The starting design was a 94-residue minibinder that laid its strands and loops against a NIF system FeS cluster assembly NifU C-terminal domain-containing protein.

Target sequence: MTIRNVIEKAIEEYNKYRAPEVEASLVYIGDQEFKVKFSGSFCYTCGFYDYFDDLKIELEDLGLKIEIKEIEEIPEGAIVTFTVKR

Starting binder: MKYRVSVLKSGEEKFDKPVLIAERIFENLEESKEYVEKVLFDIIKEVEELELGKITSIEIKKYPGGEGRMKLFSKYFKDGIPKYQFKWRIKKIN

This is the structural model for those sequences.
């Protein structure tokens, strides 16, 4: 299974149980990083970071080493940059 | 096979990382789940005592894989925004 397929599967699982409160979508994928847009009503709750950490945990359960590199706030939520370690 | 239970409290500020408030290792999954239930119960009891009965609702969501989230809402806090949020996970370890 490619790294792209793993990321897409994790996002699909993430959305299955968390939409419509928060919905994740893949924006960009590179060699050692990818960007995910998170949108939804969650942007008005405490624990904003926790929703990004949830995707990190799903990816780690699938065998990837993931760190949150950057969080860019946008009106509908956030765009989060994750790094993938080998 | 062992399982690590971690329970974390959300930070008060938007981008604060959650803080680990309970952690324990168990030999099986069932004990791990029982521990989560105990920790959540203790948190609810403590928060309700601290808030003097002003907690209006408690929302618990459980995800596949032994993760979950608990939100506690207060009558005099912002509508639709939990005053307290916690999450937990059960992770298989060697």

All structures and outcomes here were computed, not measured in an assay.

The binder's Arg69, Lys87 and Arg89 faced an acidic helix bearing target Asp50, Asp53 and Asp54. Its Lys14 and Phe15 rested on target Phe48, and its Tyr63 and Pro64 on target Tyr17. Each round mutated the baseline, meaning the best binder so far, and only improvements were carried forward.

## Round 1

With Phe15Ile/Lys71Leu/Pro82Thr applied, predicted binding was reduced. Leucine could not keep binder Lys71's salt bridge to target Glu21, and isoleucine removed a ring from beside target Phe48. The variant could not be placed reliably, leaving the cause uncertain.

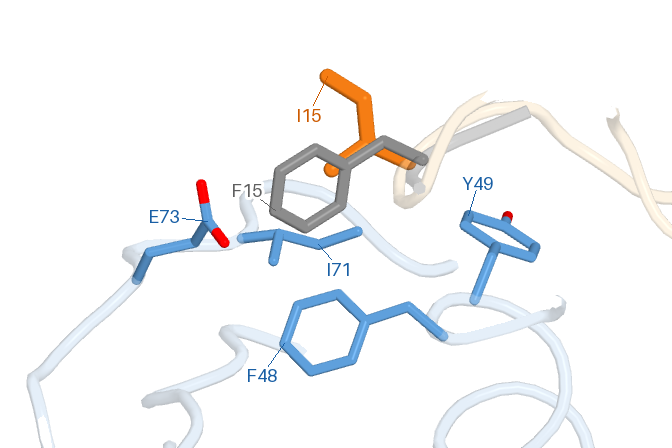
Phe15Ile near target Phe48, Tyr49, Ile71 and Glu73, with the old side chain gray, the new orange and target residues blue. The close-ups each come from a single predicted structure, whose polar contacts are dashed; the discussion ignores those that don't recur across predictions.

## Round 2

Edited by Phe15Gly/Glu67Arg/Lys78Pro, the binder was expected to bind about as strongly. Its Arg67 exchanged a salt bridge with target Arg18 for one with Asp61, while Gly15 only grazed target Phe48. Position 78 had no lasting contact either way. A gain and a loss may have cancelled.

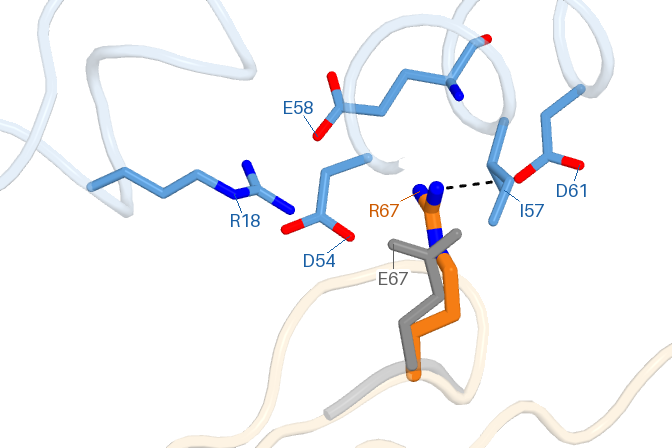
Glu67Arg among target Arg18, Ile57, Glu58 and Asp61.

## Round 3

The Lys87Asn complex was predicted to be less tight than the baseline. Lysine had formed salt bridges with target Asp53 and Asp54, so losing its charge plausibly hurt, though no dependable structure emerged to confirm this.

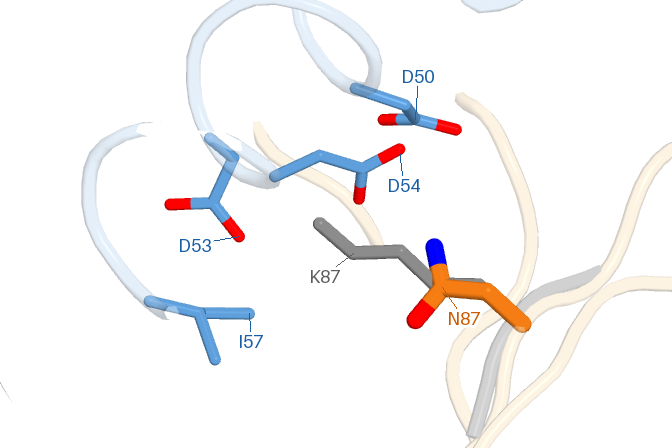
Lys87Asn overlaid on the earlier pose, near target Asp50, Asp53 and Asp54.

## Round 4

With Lys14Phe/Gln85Val, computed binding fell. The new hydrophobic side chains could supply neither lysine's salt bridge to target Glu73 nor glutamine's hydrogen bond to the backbone of target Cys46. Either loss could have mattered, and the binder's placement was uncertain.

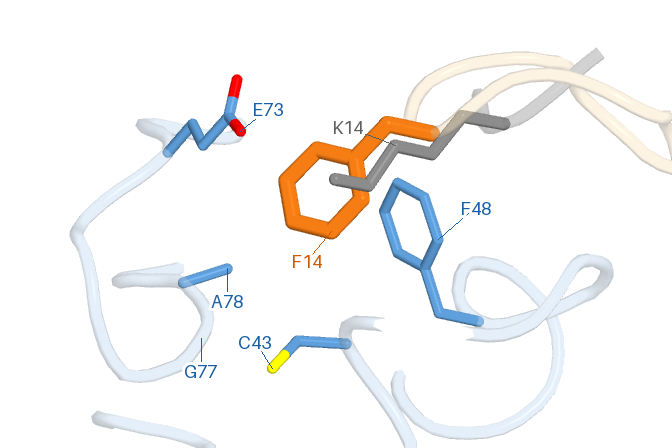
Lys14Phe near target Cys43, Phe48 and Glu73.

## Round 5

Carrying Ser10Arg/Phe15Val/Lys87Val, the binder was expected to bind less strongly. The mutations removed a hydrogen-bond partner of target Asp50, a ring against target Phe48 and a charge facing the acidic helix. Their effects could not be separated, and the new geometry was unresolved.

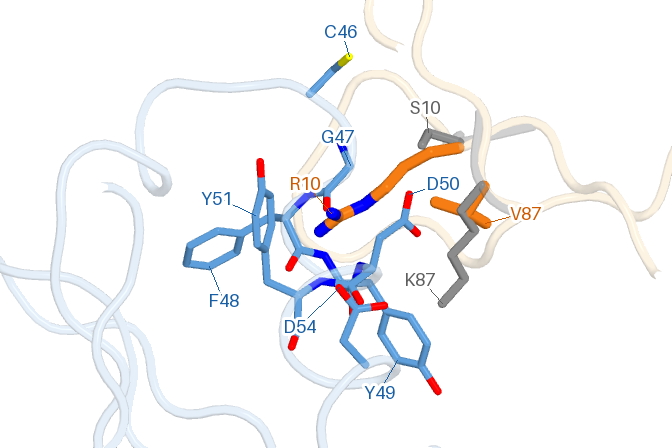
Lys87Val and Ser10Arg overlaid on the earlier pose, near target Tyr49, Asp50 and Asp54.

## Round 6

The Lys14Leu/Lys87Arg complex was modelled as about as tight as the baseline. Arginine preserved the salt bridges to target Asp53 and Asp54. Leucine lost the bridge to target Glu73 but made a backbone hydrogen bond with target Phe48, perhaps compensating.

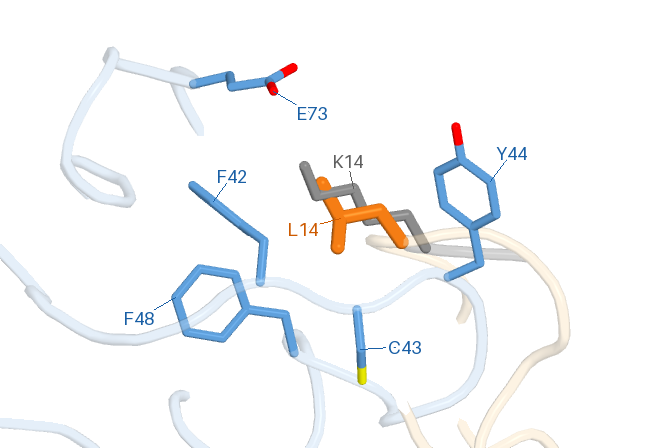
Lys14Leu beside target Cys43, Phe48 and Glu73.

## Round 7

With Lys71Glu applied, predicted binding weakened. Lysine had paired with target Glu21 and hydrogen-bonded to target Tyr51. An acid there would probably repel its former partner, although the variant gave no trustworthy structure.

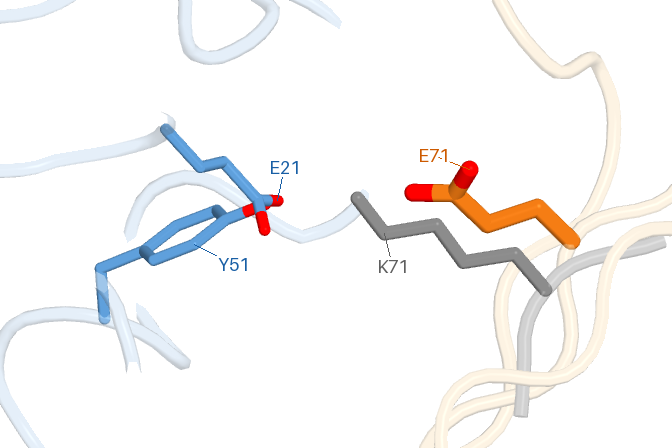
Lys71Glu near target Glu21 and Tyr51.

## Round 8

Edited by Glu12Pro/Pro64Lys, the binder was expected to bind more strongly, and it became the baseline. Its Lys64 stayed against target Tyr17 and added a salt bridge to target Glu58. Its Pro12 only brushed target Cys46 but may have stiffened the loop, where binder Lys14 gained a hydrogen bond to the backbone of target Cys43. This round alone could credit neither mutation.

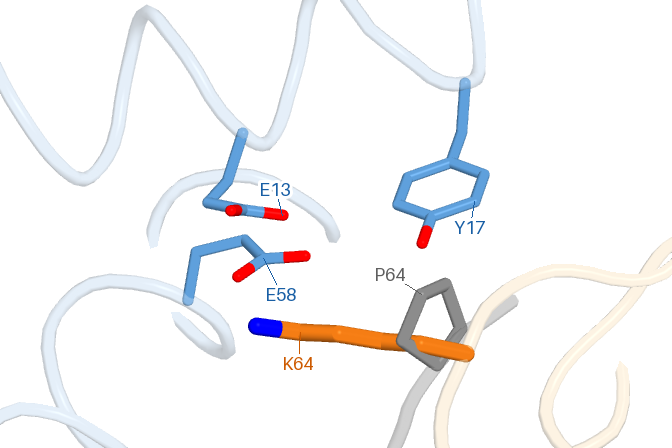
Pro64Lys near target Glu13, Tyr17 and Glu58.

## Round 9

The Lys87His complex was predicted to be looser than the baseline. Histidine still touched target Asp50 but, being shorter and mostly neutral, lost the salt bridges to Asp53 and Asp54, the likely cause.

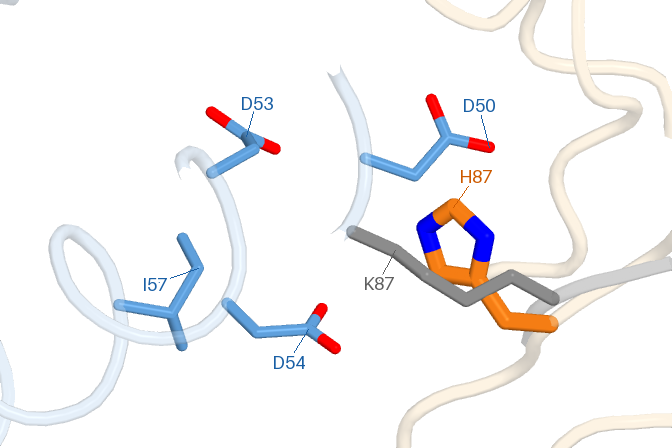
Lys87His facing target Asp50, Asp53 and Asp54.

## Round 10

With Lys64Pro/Gln85Arg/Lys87Arg, computed binding dropped sharply, and no reliable placement was found. Binder Gln85 had hydrogen-bonded to target Thr45, Tyr51 and the Cys46 backbone. Since Pro64 and Arg87 had been tolerated in earlier binders, the bulky arginine at 85 was the main suspect.

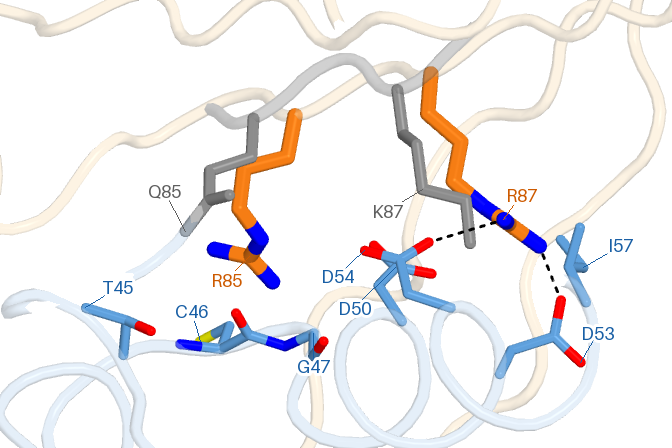
Lys87Arg and Gln85Arg near target Thr45, Cys46, Asp50 and Asp54.

## Round 11

Given Glu67Arg alone, the binder was expected to bind more strongly, and the mutation was kept. Glutamate had sat near the like charge of target Asp61. Arginine formed salt bridges with target Glu58 and Asp61 and lay against Ile57, apparently outweighing its closeness to target Arg18. Companion mutations may have masked this benefit in round 2.

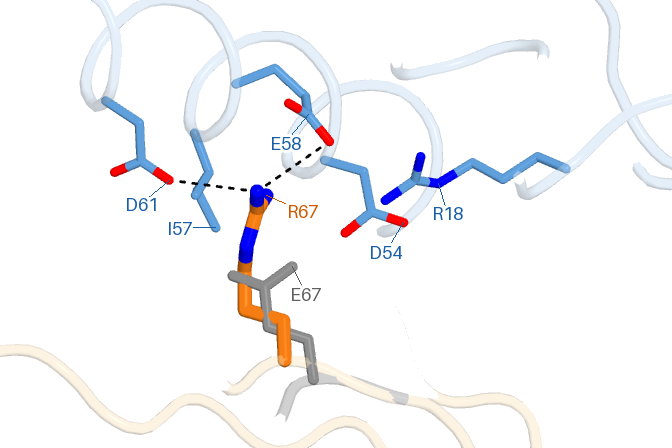
Glu67Arg beside target Arg18, Ile57, Glu58 and Asp61.

## Round 12

The Tyr63Lys/Lys87His complex was modelled as less tight than the baseline. Binder Lys63 gained a salt bridge to target Glu58 but gave up packing against target Arg18. Histidine again lost the bridges to target Asp53 and Asp54, which, judging by round 9, could have sufficed.

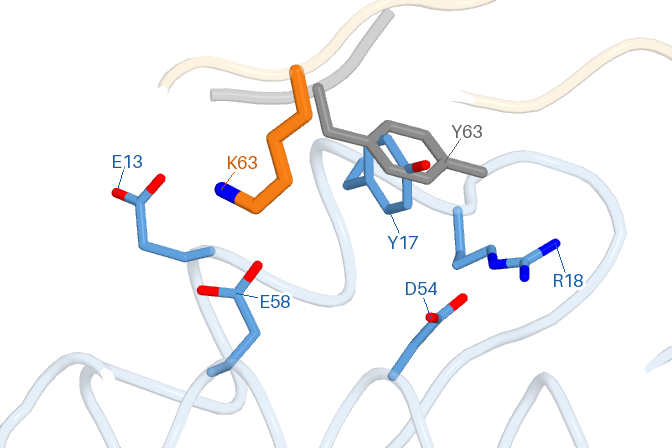
Tyr63Lys near target Tyr17, Arg18 and Glu58.

## Round 13

With Tyr63Phe applied, predicted binding was roughly maintained. Phenylalanine lay against target Tyr17 and Arg18 as tyrosine had, suggesting that the hydroxyl contributed little.

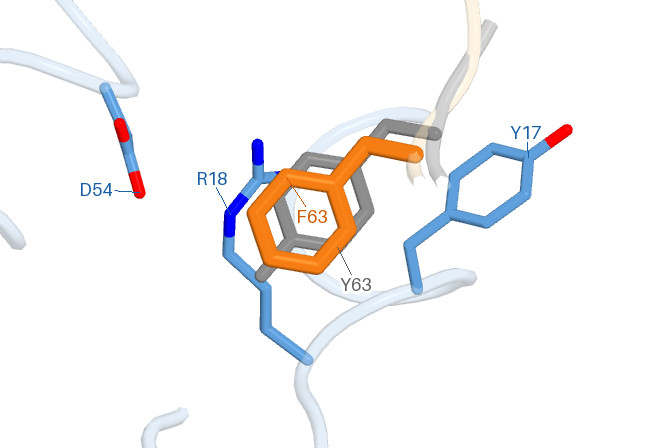
Tyr63Phe beside target Tyr17 and Arg18.

## Round 14

Edited by Lys64Pro, the binder was expected to bind more strongly, so this reversion joined the baseline. Lysine had by now shifted to pair with target Glu13, and proline restored packing against target Tyr17. That contact, or a stiffer loop, may have been worth more here, hinting that Glu12Pro drove the gain in round 8.

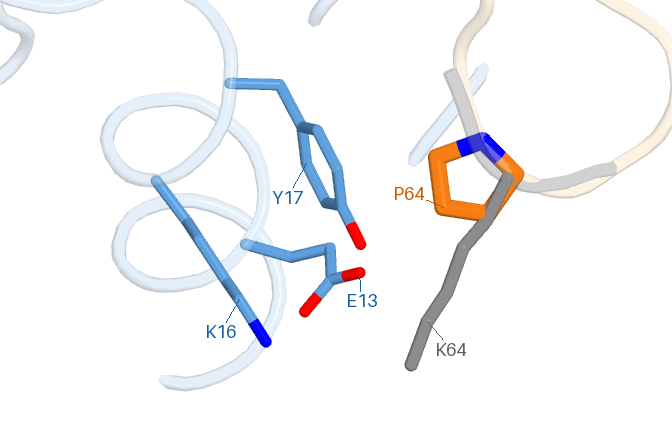
Lys64Pro near target Glu13, Lys16 and Tyr17.

## Round 15

The Ser10Val/Lys71Arg/Gln85Ser complex was predicted to be far less tight than the baseline. Valine could not keep serine's hydrogen bond to target Asp50, and binder Ser85 was perhaps too short to span target Cys46 and Tyr51. Arginine retained the charge that had faced target Glu21. Without a credible structure, blame stayed unassigned.

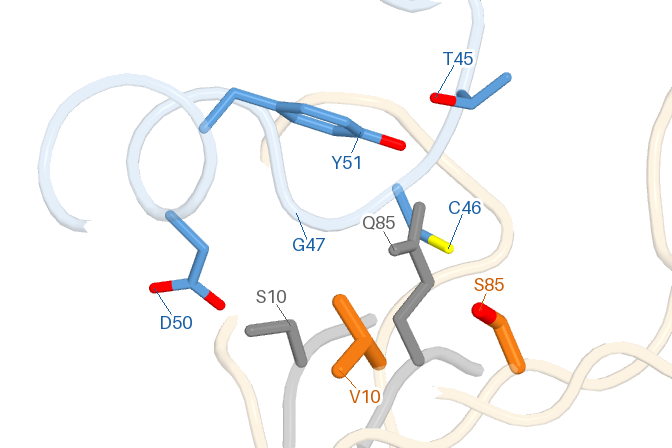
Ser10Val and Gln85Ser near target Cys46, Asp50 and Tyr51.

## Round 16

With Phe15Ile/Pro82His, computed binding was greatly reduced. Phenylalanine had nestled against target Phe48 and Tyr49, whereas isoleucine scarcely reached Tyr49. Histidine lost proline's contact with target Thr45. New salt bridges to target Glu21 apparently could not offset the lost packing in these loops.

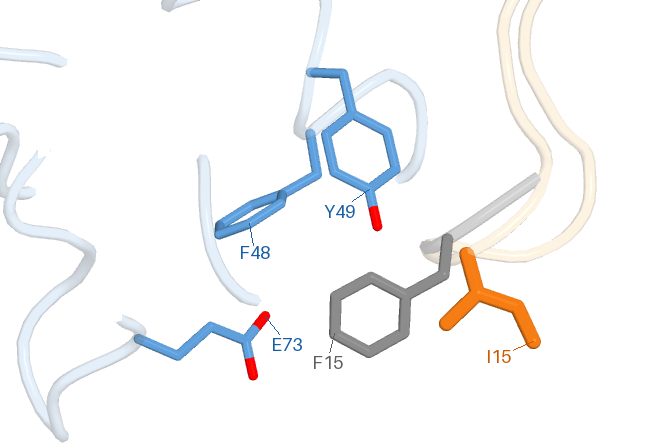
Phe15Ile near target Phe48, Tyr49 and Glu73.

## Round 17

Carrying Lys62Pro, the binder was expected to bind less strongly. Only a glancing touch on target Tyr17 disappeared, so contacts explained little. Proline lacks a backbone amide hydrogen and may have distorted the strand holding binder Tyr63.

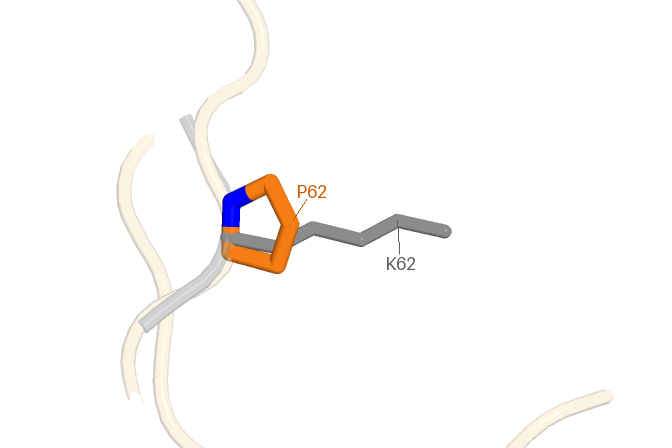
Lys62Pro, with no target residue close enough to draw.

## Round 18

The Ile44Leu/Pro82Val/Lys87Asn complex was predicted to be tighter than the baseline, and all three mutations were kept. Binder Val82 touched target Thr45 and Cys46 and made a backbone hydrogen bond with Cys46; unlike proline, valine has an amide hydrogen to donate. Binder Asn87 traded the salt bridges to target Asp53 and Asp54 for a hydrogen bond to Asp50, while binder position 44 stayed off the interface. Lys87Asn alone had hurt in round 3, so its companions or the altered baseline probably made the difference.

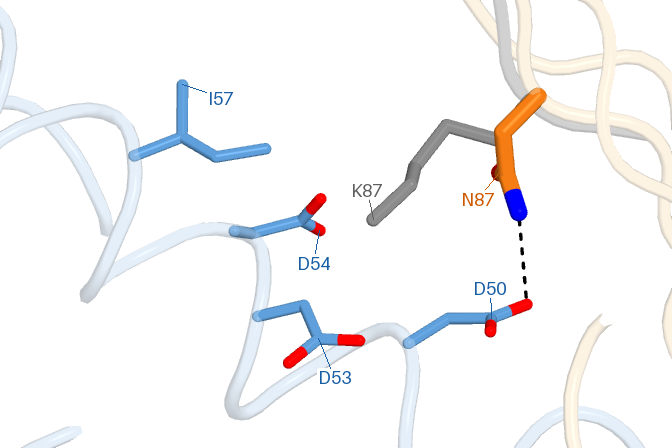
Lys87Asn facing target Asp50, Asp53 and Asp54.

## Round 19

With Lys83Tyr applied, predicted binding was essentially unchanged, and the baseline stood. Both residues merely skimmed target Cys46, consistent with a peripheral position.

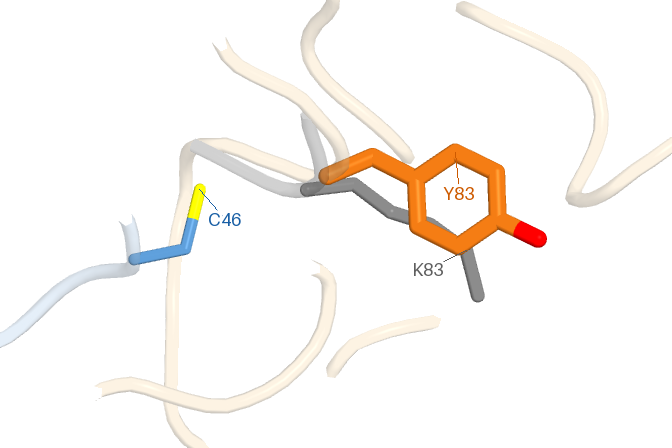
Lys83Tyr near target Cys46.

## What the predictions favored

The best design came from round 18. It carried Glu12Pro/Ile44Leu/Glu67Arg/Pro82Val/Lys87Asn and was predicted to bind far better than the start, with a confidently modelled interface.

Final binder: MKYRVSVLKSGPEKFDKPVLIAERIFENLEESKEYVEKVLFDILKEVEELELGKITSIEIKKYPGGRGRMKLFSKYFKDGIVKYQFNWRIKKIN

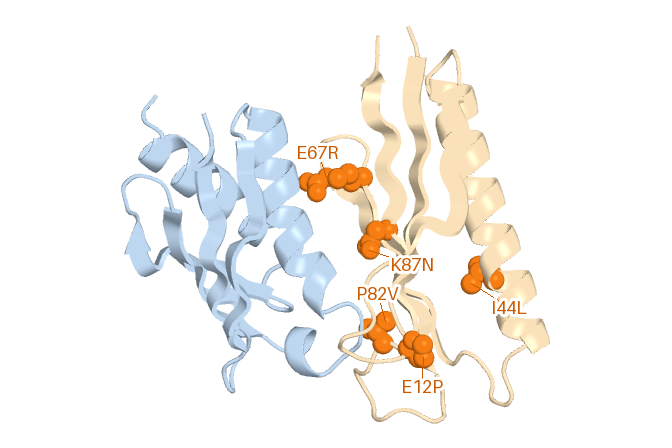
The final complex, with the target pale blue, the binder pale orange and side chains that differ from the start as orange spheres.

The predictions favored well-placed positive charges on the binder: Arg67 by target Glu58, Arg69 by Asp54, Arg89 by Asp61, and Lys61 and Lys71 by Glu21. Binder Ser10, Gln85 and Asn87 supplied hydrogen bonds to target Asp50. Packing came from binder Phe15 against target Phe48 and Tyr49, and from an aromatic ring at 63 and proline at 64 against target Tyr17. The binder's Pro12 and Val82 were favored too, though tested only in combinations.

Changes to avoid in the binder were an acid at 71, proline in the strand at 62 and histidine at 87, where asparagine succeeded only alongside other mutations. Every combination that replaced its Ser10 or Gln85, or put a branched aliphatic side chain at 15, also weakened predicted binding.